Q: The target is a polymerase beta nucleotidyltransferase domain-containing protein from Bacillota.

Target sequence: MCNVDNREQLLLMVKKIVTHAFAGQPVRIYLFGSWARGEERPSSDIDIAIDHNGCVARSVFANAREMLDEAPVPYRVDLVDLTTATPELVAKVRDEGILWQD

Starting nanobody: QVQLQESGGGLVQAGGSLRLSCAASGRSVFIYDEGWFRQAPGKEREFVAAINELDDSTKYVDSVKGRFTISRDNSKNTVYLEMNSLKPEDTAVYYCGAIVSFGAEPDSESAYKYWGQGTQVTVSS

The predicted pose of the binder on its target:
């Protein structure tokens, strides 16, 4: 099995998968954390935040995580639901998040 | 898991043009490539064109290069095949298909897991 090795192609693949998984849902999608800051290490998770008004079902998140698990991405992708996140985490996403989908 | 529906086929005179559409729905899996194949009566299904989801690269069979253009509209989950300068030998049922495995060869029929029902294109002389 081949994994995607190029940073830009890797992030594009993750972006396309997440955008697909939430298609038709009223969400904003952000990249945040070390990958957003350009400070990622080999062990760093790719942190993705989903901002929505509570209308997105748990099954949509479960399906998104399953798609990401099956992708040829050699990093863990951490999919964060901002509706249940701490205020500190919400502030972090607001401060450093890179908008992938509005 | 994936449903593909072709449209846009019909009867056209030689030299004419058609645009085929392939709309994808029920997408619980990620599609890495989408392609068009065609099958004339009594012949095997043959590759026509494909487009890659990640980098938008395209591939065409030699007999359609310069005449056919494949493209994608992500907002509509739809792939198009614009067919210009049509010839009687382009007459066939056109099928769209989807590859859901990374790194598969887009001109290989066996790489495609999902297929549409087909749309008839008839080019009269």
């Amino acid at each position: 099995m081949c994994n995607v090795d190029n940073r830009e192609q890797l992030l594009l693949m993750v972006k396309k998968i997440v955008t697909h998984a939430f298609a038709g849902q009223p969400v904003r999608i952000y990249l945040f954390g070390s990958w957003a800051r350009g400070e990622e290490r080999p062990s760093s998770d790719i942190d993705i935040a989903i901002d929505h008004n509570g209308c997105v079902a748990r099954s949509v998140f479960a399906n998104a995580r399953e798609m990401l698990d099956e992708a040829p991405v050699p990093y863990r992708v951490d999919l964060v639901d901002l509706t249940t996140a701490t205020p500190e985490l919400v502030a972090k996403v607001r401060d450093e998040g890179i908008l992938w989908q509005d | 898991q994936v449903q593909l529906q072709e449209s846009g086929g019909g009867l056209v005179q030689a030299g004419g043009s058609l645009r085929l559409s392939c709309a994808a729905s029920g997408r619980s899996v990620f599609i890495y490539d989408e392609g068009w194949f065609r099958q004339a009566p009594g012949k095997e299904r043959e590759f026509v064109a494909a487009i890659n989801e990640l980098d938008d690269s395209t591939k065409y069979v030699d007999s359609v290069k310069g005449r056919f253009t494949i493209s994608r509209d992500n907002s509509k989950n739809t792939v198009y095949l614009e067919m210009n300068s049509l010839k009687p030998e382009d007459t066939a049922v056109y099928y769209c298909g989807a590859i859901v495995s990374f790194g598969a060869e887009p001109d290989s029929e066996s790489a495609y897991k999902y297929w549409g029902q087909g749309t008839q294109v008839t080019v009269s002389s």

A: All structures and binding changes here are computed predictions, not observations.

Q: With each chain numbered sequentially, are the nanobody's CDR1 mutations Val29→Asn and Phe30→Leu predicted to harm or help the complex?

A: Harm it greatly. Originally, Val29's backbone hydrogen-bonds to target His20, and Phe30 rests against helical target residues Lys16, Ile17 and His20. The variant has no reliable placement, so the starting design remains the incumbent, the best so far.

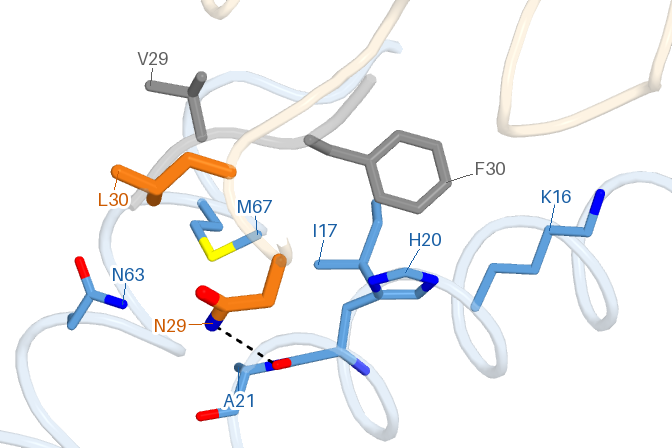
Val29→Asn and Phe30→Leu near target Lys16, Ile17 and His20, with old side chains gray, new ones orange and target residues blue. The close-ups each come from a single predicted structure, whose polar contacts are dashed; the text goes by what most predictions agree on, which may be fewer bonds.

Q: Tell me whether Glu53→Gln, in CDR2, gains or loses predicted affinity.

A: It loses affinity. Glu53 makes a backbone hydrogen bond to target Lys16, while the variant's position is uncertain. Glutamine keeps the shape but removes the negative charge, which may matter near lysine.

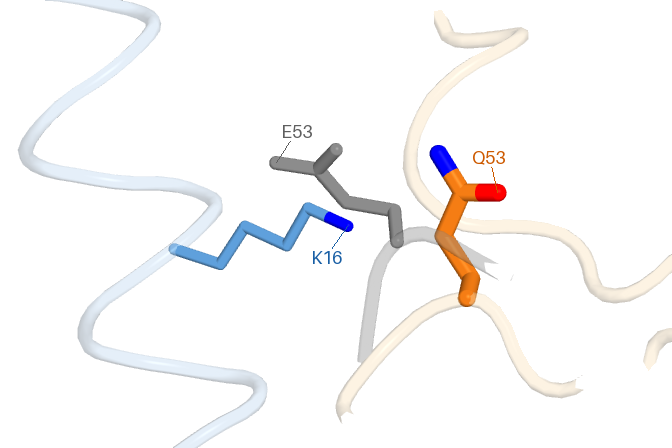
Glu53→Gln beside target Lys16.

Q: Do Arg27→Tyr and Phe30→Leu improve or worsen modelled binding?

A: They worsen it. Arg27, in CDR1, lies against target His20 and forms a backbone hydrogen bond with it. With both residues replaced, no dependable complex emerges, and their effects cannot be separated.

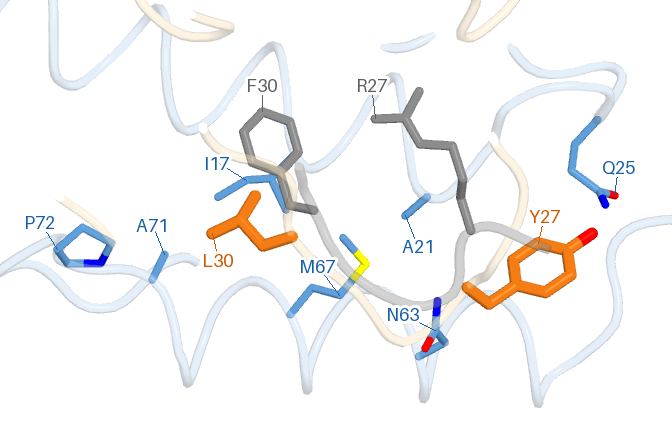
Arg27→Tyr and Phe30→Leu with target Ile17, Ala21 and Met67.

Q: Assess whether Phe30→Leu alone is likely to gain or lose affinity.

A: Likely to lose a great deal, and the docking becomes unreliable. Leucine is hydrophobic too, but probably cannot cover target Lys16, Ile17 and His20 as the broad, flat ring does.

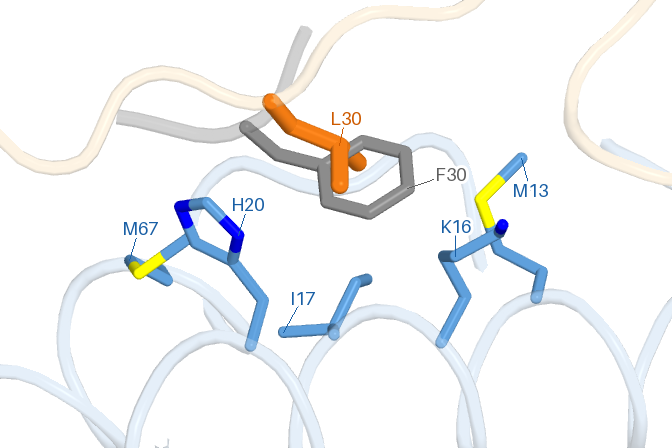
Phe30→Leu with target Lys16, Ile17 and His20.

Q: Are Ser28→Asn, Phe30→Val and Phe102→Leu harmful or helpful?

A: Very harmful, by prediction, with no clear binding position. Ser28 only grazes target Asn63 and Met67, whereas Phe102, in CDR3, covers target Met13 and Pro72. Removing two aromatic rings plausibly costs packing, though no single mutation can be blamed.

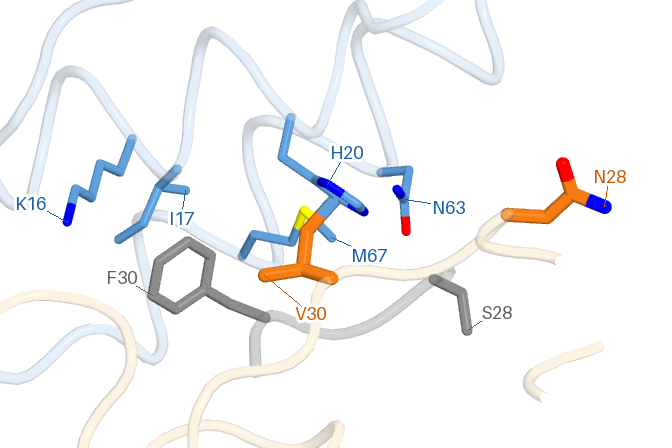
Phe30→Val and Ser28→Asn with target His20, Asn63 and Met67.

Q: Does Leu54→Phe, in CDR2, gain or lose affinity?

A: Neither; predicted affinity is about unchanged. Leucine touches target Met13, and phenylalanine also reaches target Lys16, but Glu53's backbone bond to that lysine disappears. These changes may cancel. The incumbent stays.

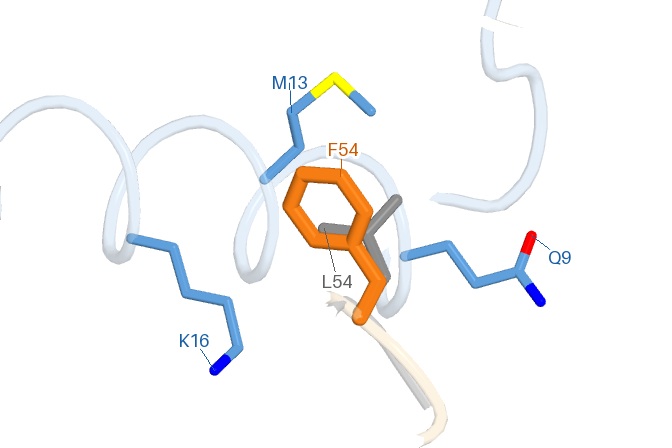
Leu54→Phe with target Met13 and Lys16.

Q: Can you tell me whether Ile31→Pro and Val100→Thr improve or worsen binding?

A: They improve predicted binding, and both enter the incumbent. Neither original residue holds a steady contact, nor does Thr100 in CDR3. Pro31 now sits against target His20, and Arg27 gains a hydrogen bond to the backbone of target Ala23. Proline may stiffen CDR1 usefully, but its contribution is not isolated.

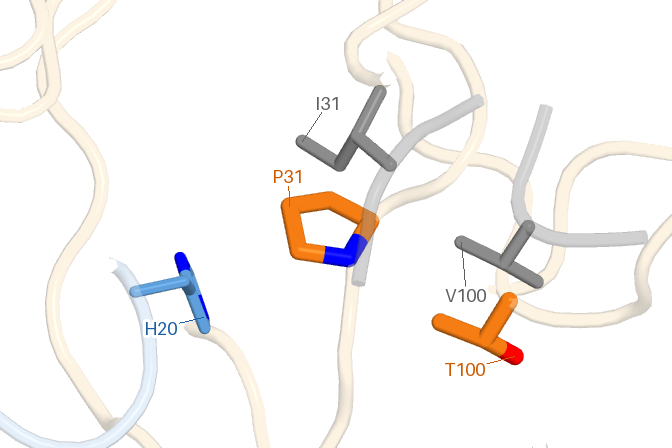
Ile31→Pro and Val100→Thr, with target His20.

Q: Is Leu54→Asp likely to gain or lose affinity?

A: Likely to lose it heavily. In the incumbent, Leu54 lies against target Met13 and Lys16; with aspartate, no convincing arrangement appears. Despite the nearby lysine, this spot seems to need a nonpolar side chain.

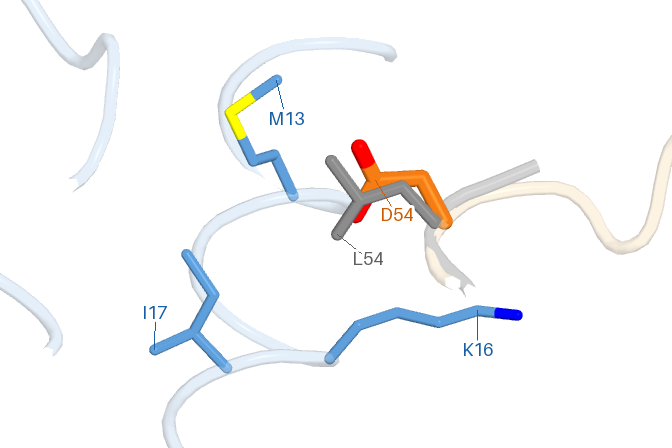
Leu54→Asp overlaid on the earlier design's pose, with target Met13 and Lys16.

Q: Is Tyr32→His, in CDR1, harmful or helpful?

A: The model finds it severely harmful and cannot place the variant reliably. Tyr32 merely brushes target Glu70, Ala71 and Pro72, so its contacts do not explain a loss this large.

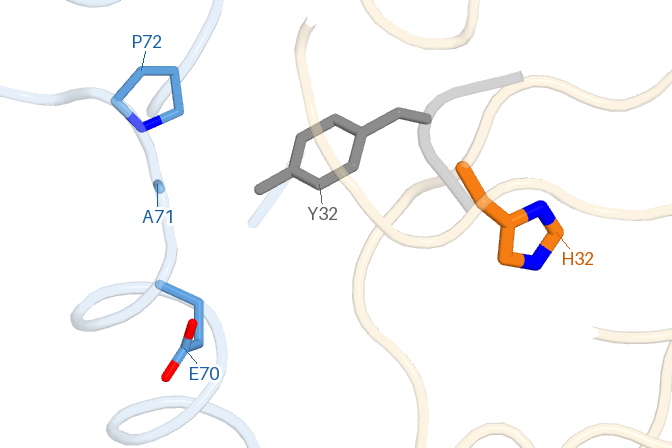
Tyr32→His overlaid on the earlier design's pose, with target Glu70, Ala71 and Pro72.

Q: Tell me whether Leu54→Ile gains or loses affinity.

A: It gains predicted affinity, and Ile54 joins the incumbent. It keeps leucine's contacts with target Met13 and Lys16 and adds target Leu12. The two side chains are the same size, so isoleucine's branching probably fits this helix surface better.

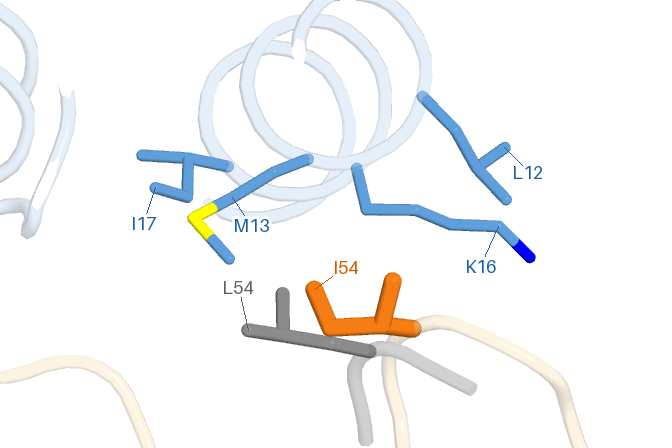
Leu54→Ile with target Leu12, Met13 and Lys16.

Q: On this incumbent, does Glu53→Gln improve or worsen binding?

A: It sharply worsens predicted binding. Glutamate skims target Lys16 and His20, glutamine only His20. Nanobody framework residue Arg72 also ceases to lie near target Lys16, which ought to ease repulsion. These contacts do not explain the drop, though the lost negative charge might.

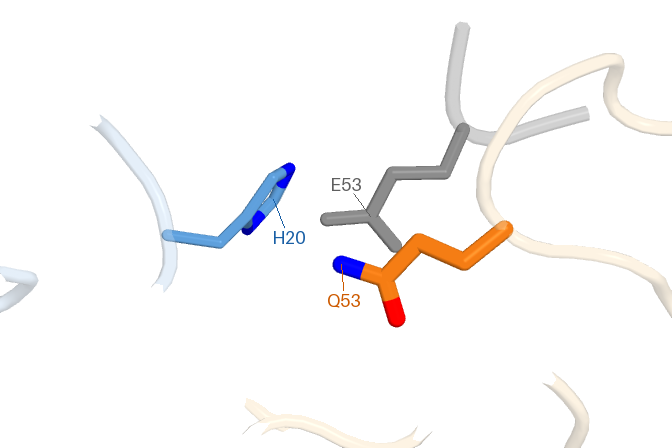
Glu53→Gln beside target His20.

Q: Assess whether Glu53→Tyr is likely to gain or lose affinity.

A: Likely to lose much of it, with no trustworthy docking. A bulky ring replaces the acid beside target Lys16 and His20. Like glutamine, tyrosine is uncharged, which again suggests that the carboxylate matters.

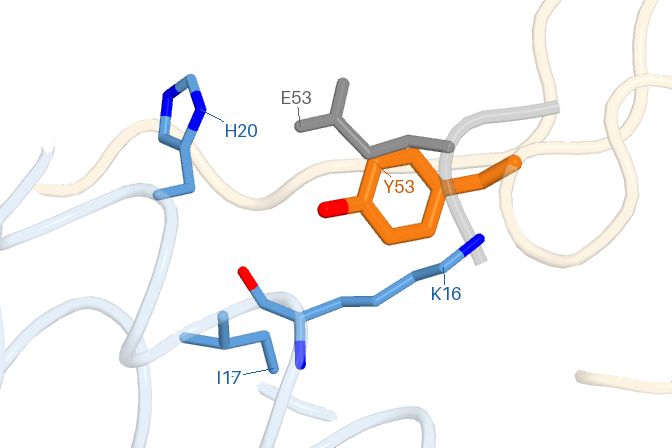
Glu53→Tyr with target Lys16, Ile17 and His20.

Q: Are Tyr32→Gln and Asp56→Glu harmful or helpful?

A: Strongly harmful in the prediction, leaving the placement unresolved. In this incumbent, Tyr32 presses against target Met13 and Pro72, and Asp56, in CDR2, forms a salt bridge with target Lys16. Losing the ring or lengthening the acid could each be responsible.

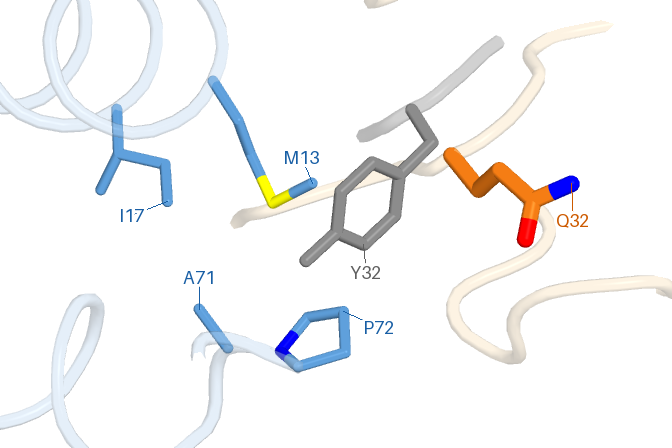
Tyr32→Gln with target Met13, Ile17 and Pro72.

Q: Does the combination of Gly26→Ala, Ser28→Gly and Phe102→Tyr gain or lose affinity?

A: It gains predicted affinity, and all three are kept. Ala26 makes a backbone hydrogen bond to target Asn63, where glycine had no steady contact. Gly28 retains the backbone bond that Ser28 makes to that asparagine in the outgoing incumbent, but gives up serine's hydrogen bond and packing with target Glu66. Tyr102 adds target Val4 to Met13 and Pro72, and Glu53 settles against target His20. CDR1 may sit better, but the credit cannot be divided.

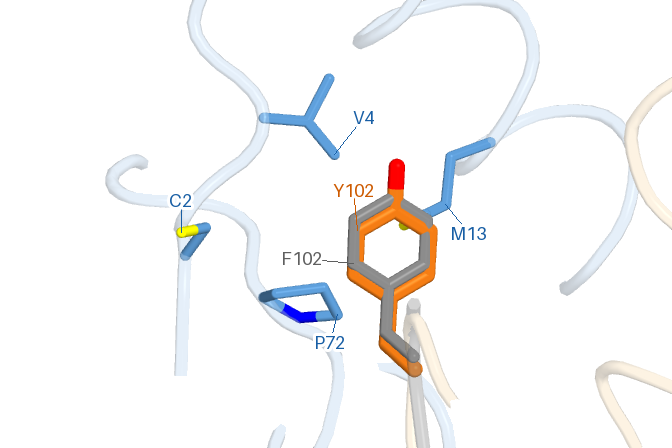
Phe102→Tyr with target Val4, Met13 and Pro72.

Q: Can you tell me whether Arg27→His improves or worsens binding?

A: It improves modelled binding, so His27 enters the incumbent. Both the outgoing arginine and the histidine make only glancing contact with target Asn63, leaving the gain unexplained.

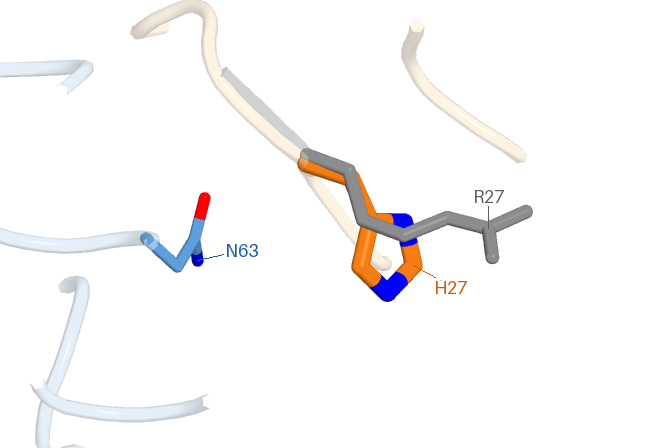
Arg27→His beside target Asn63.

Q: Is Phe30→Leu likely to gain or lose affinity in this setting?

A: Likely to lose it steeply, with no secure placement. The accumulated mutations apparently cannot make up for the ring's packing against target Lys16, Ile17 and His20.

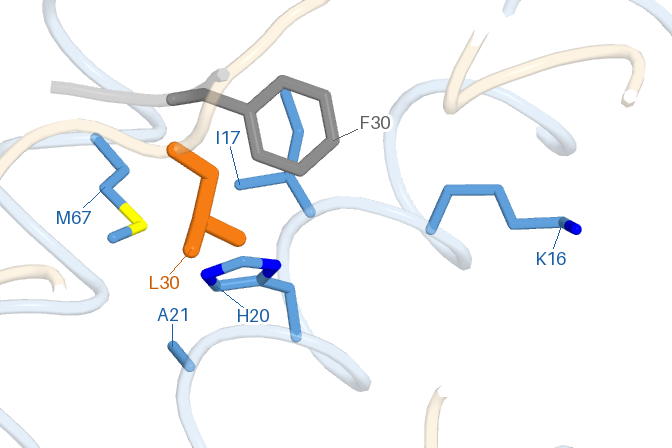
Phe30→Leu overlaid on the earlier design's pose, with target Lys16, Ile17 and His20.

Q: Are Ala26→Gly, Gly28→Ser and Ile54→Leu harmful or helpful?

A: Very harmful, the model predicts. These reversions remove both backbone bonds to target Asn63, leave Ser28 just grazing target Asn63 and Met67, and drop the contact with target Leu12. Glu53 also loses its hydrogen bond and packing with target His20, and Asp56 its salt bridge to target Lys16. Only position 54 has been compared alone, in the step favoring isoleucine.

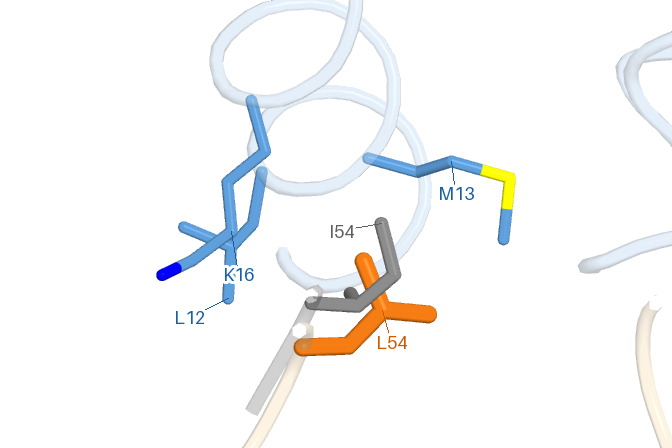
Ile54→Leu with target Leu12, Met13 and Lys16.

Q: Tell me whether Phe30→Thr, Ile54→Val and Tyr102→Phe gain or lose affinity.

A: They lose much predicted affinity, and the docking is uncertain. All three shrink side chains that pack against the target helix bearing Met13 and Lys16. Losing Phe30 could suffice, but this step cannot show that.

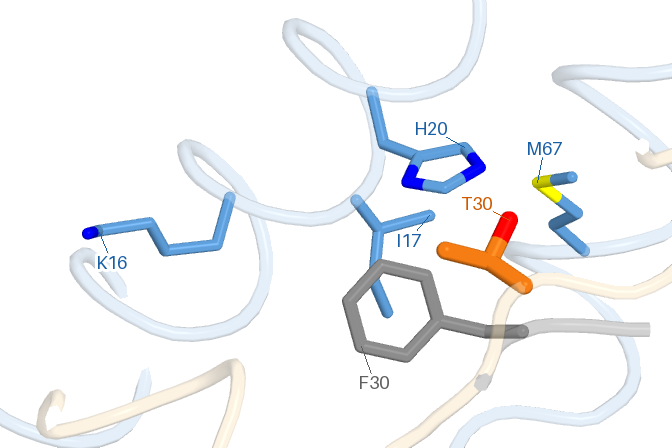
Phe30→Thr overlaid on the earlier design's pose, with target Lys16, Ile17 and His20.

Q: Do Ala26→Leu and Phe30→Ile improve or worsen binding?

A: They worsen predicted binding greatly, with no credible complex. Leucine adds bulk where Ala26's backbone meets target Asn63, and isoleucine removes the ring from target Lys16, Ile17 and His20. Either could contribute.

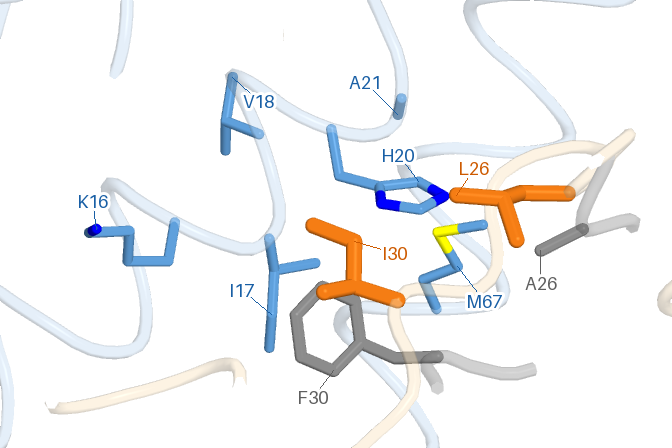
Ala26→Leu and Phe30→Ile overlaid on the earlier design's pose, with target Lys16, Ile17 and His20.

Q: Which design is best overall?

A: The incumbent carrying Gly26→Ala, Arg27→His, Ser28→Gly, Ile31→Pro, Leu54→Ile, Val100→Thr and Phe102→Tyr. It is predicted to bind far better than the start, with a confidently modelled interface.

Its sequence: QVQLQESGGGLVQAGGSLRLSCAASAHGVFPYDEGWFRQAPGKEREFVAAINEIDDSTKYVDSVKGRFTISRDNSKNTVYLEMNSLKPEDTAVYYCGAITSYGAEPDSESAYKYWGQGTQVTVSS

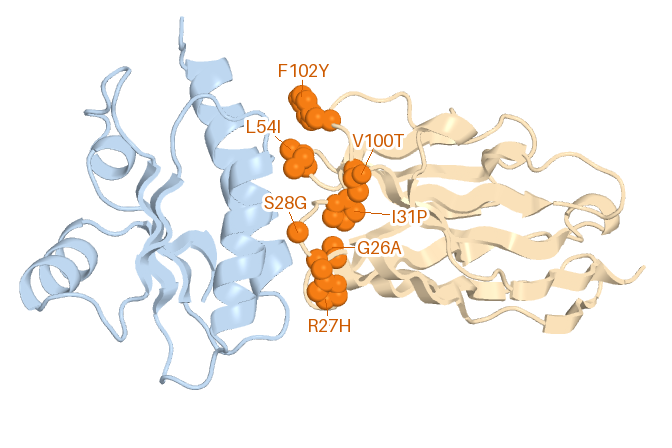
The whole final complex, target pale blue and nanobody pale orange, with side chains that differ from the start as orange spheres.

Q: What does this target want from a binder?

A: The predictions favor close packing along the target helix from Leu12 to His20. On the nanobody, that means aromatic Phe30 against target Lys16, Ile17 and His20, and branched, nonpolar Ile54 against target Leu12, Met13 and Lys16. The rings of Tyr32 and Tyr102 cover target Met13, with Tyr102 also reaching target Pro72.

Polar contacts surround this core. Acidic Glu53 and framework Asn77 hydrogen-bond to target His20, and Asp56 pairs with target Lys16. Small Ala26 and Gly28 offer their backbones to target Asn63, while Pro31 rests on target His20, though these three are favored only as parts of combinations. Histidine is preferred to arginine at 27, for unclear reasons.

The predictions argue against removing the ring at 30, neutralizing Glu53, putting aspartate at 54, or replacing Tyr32 with a smaller polar residue.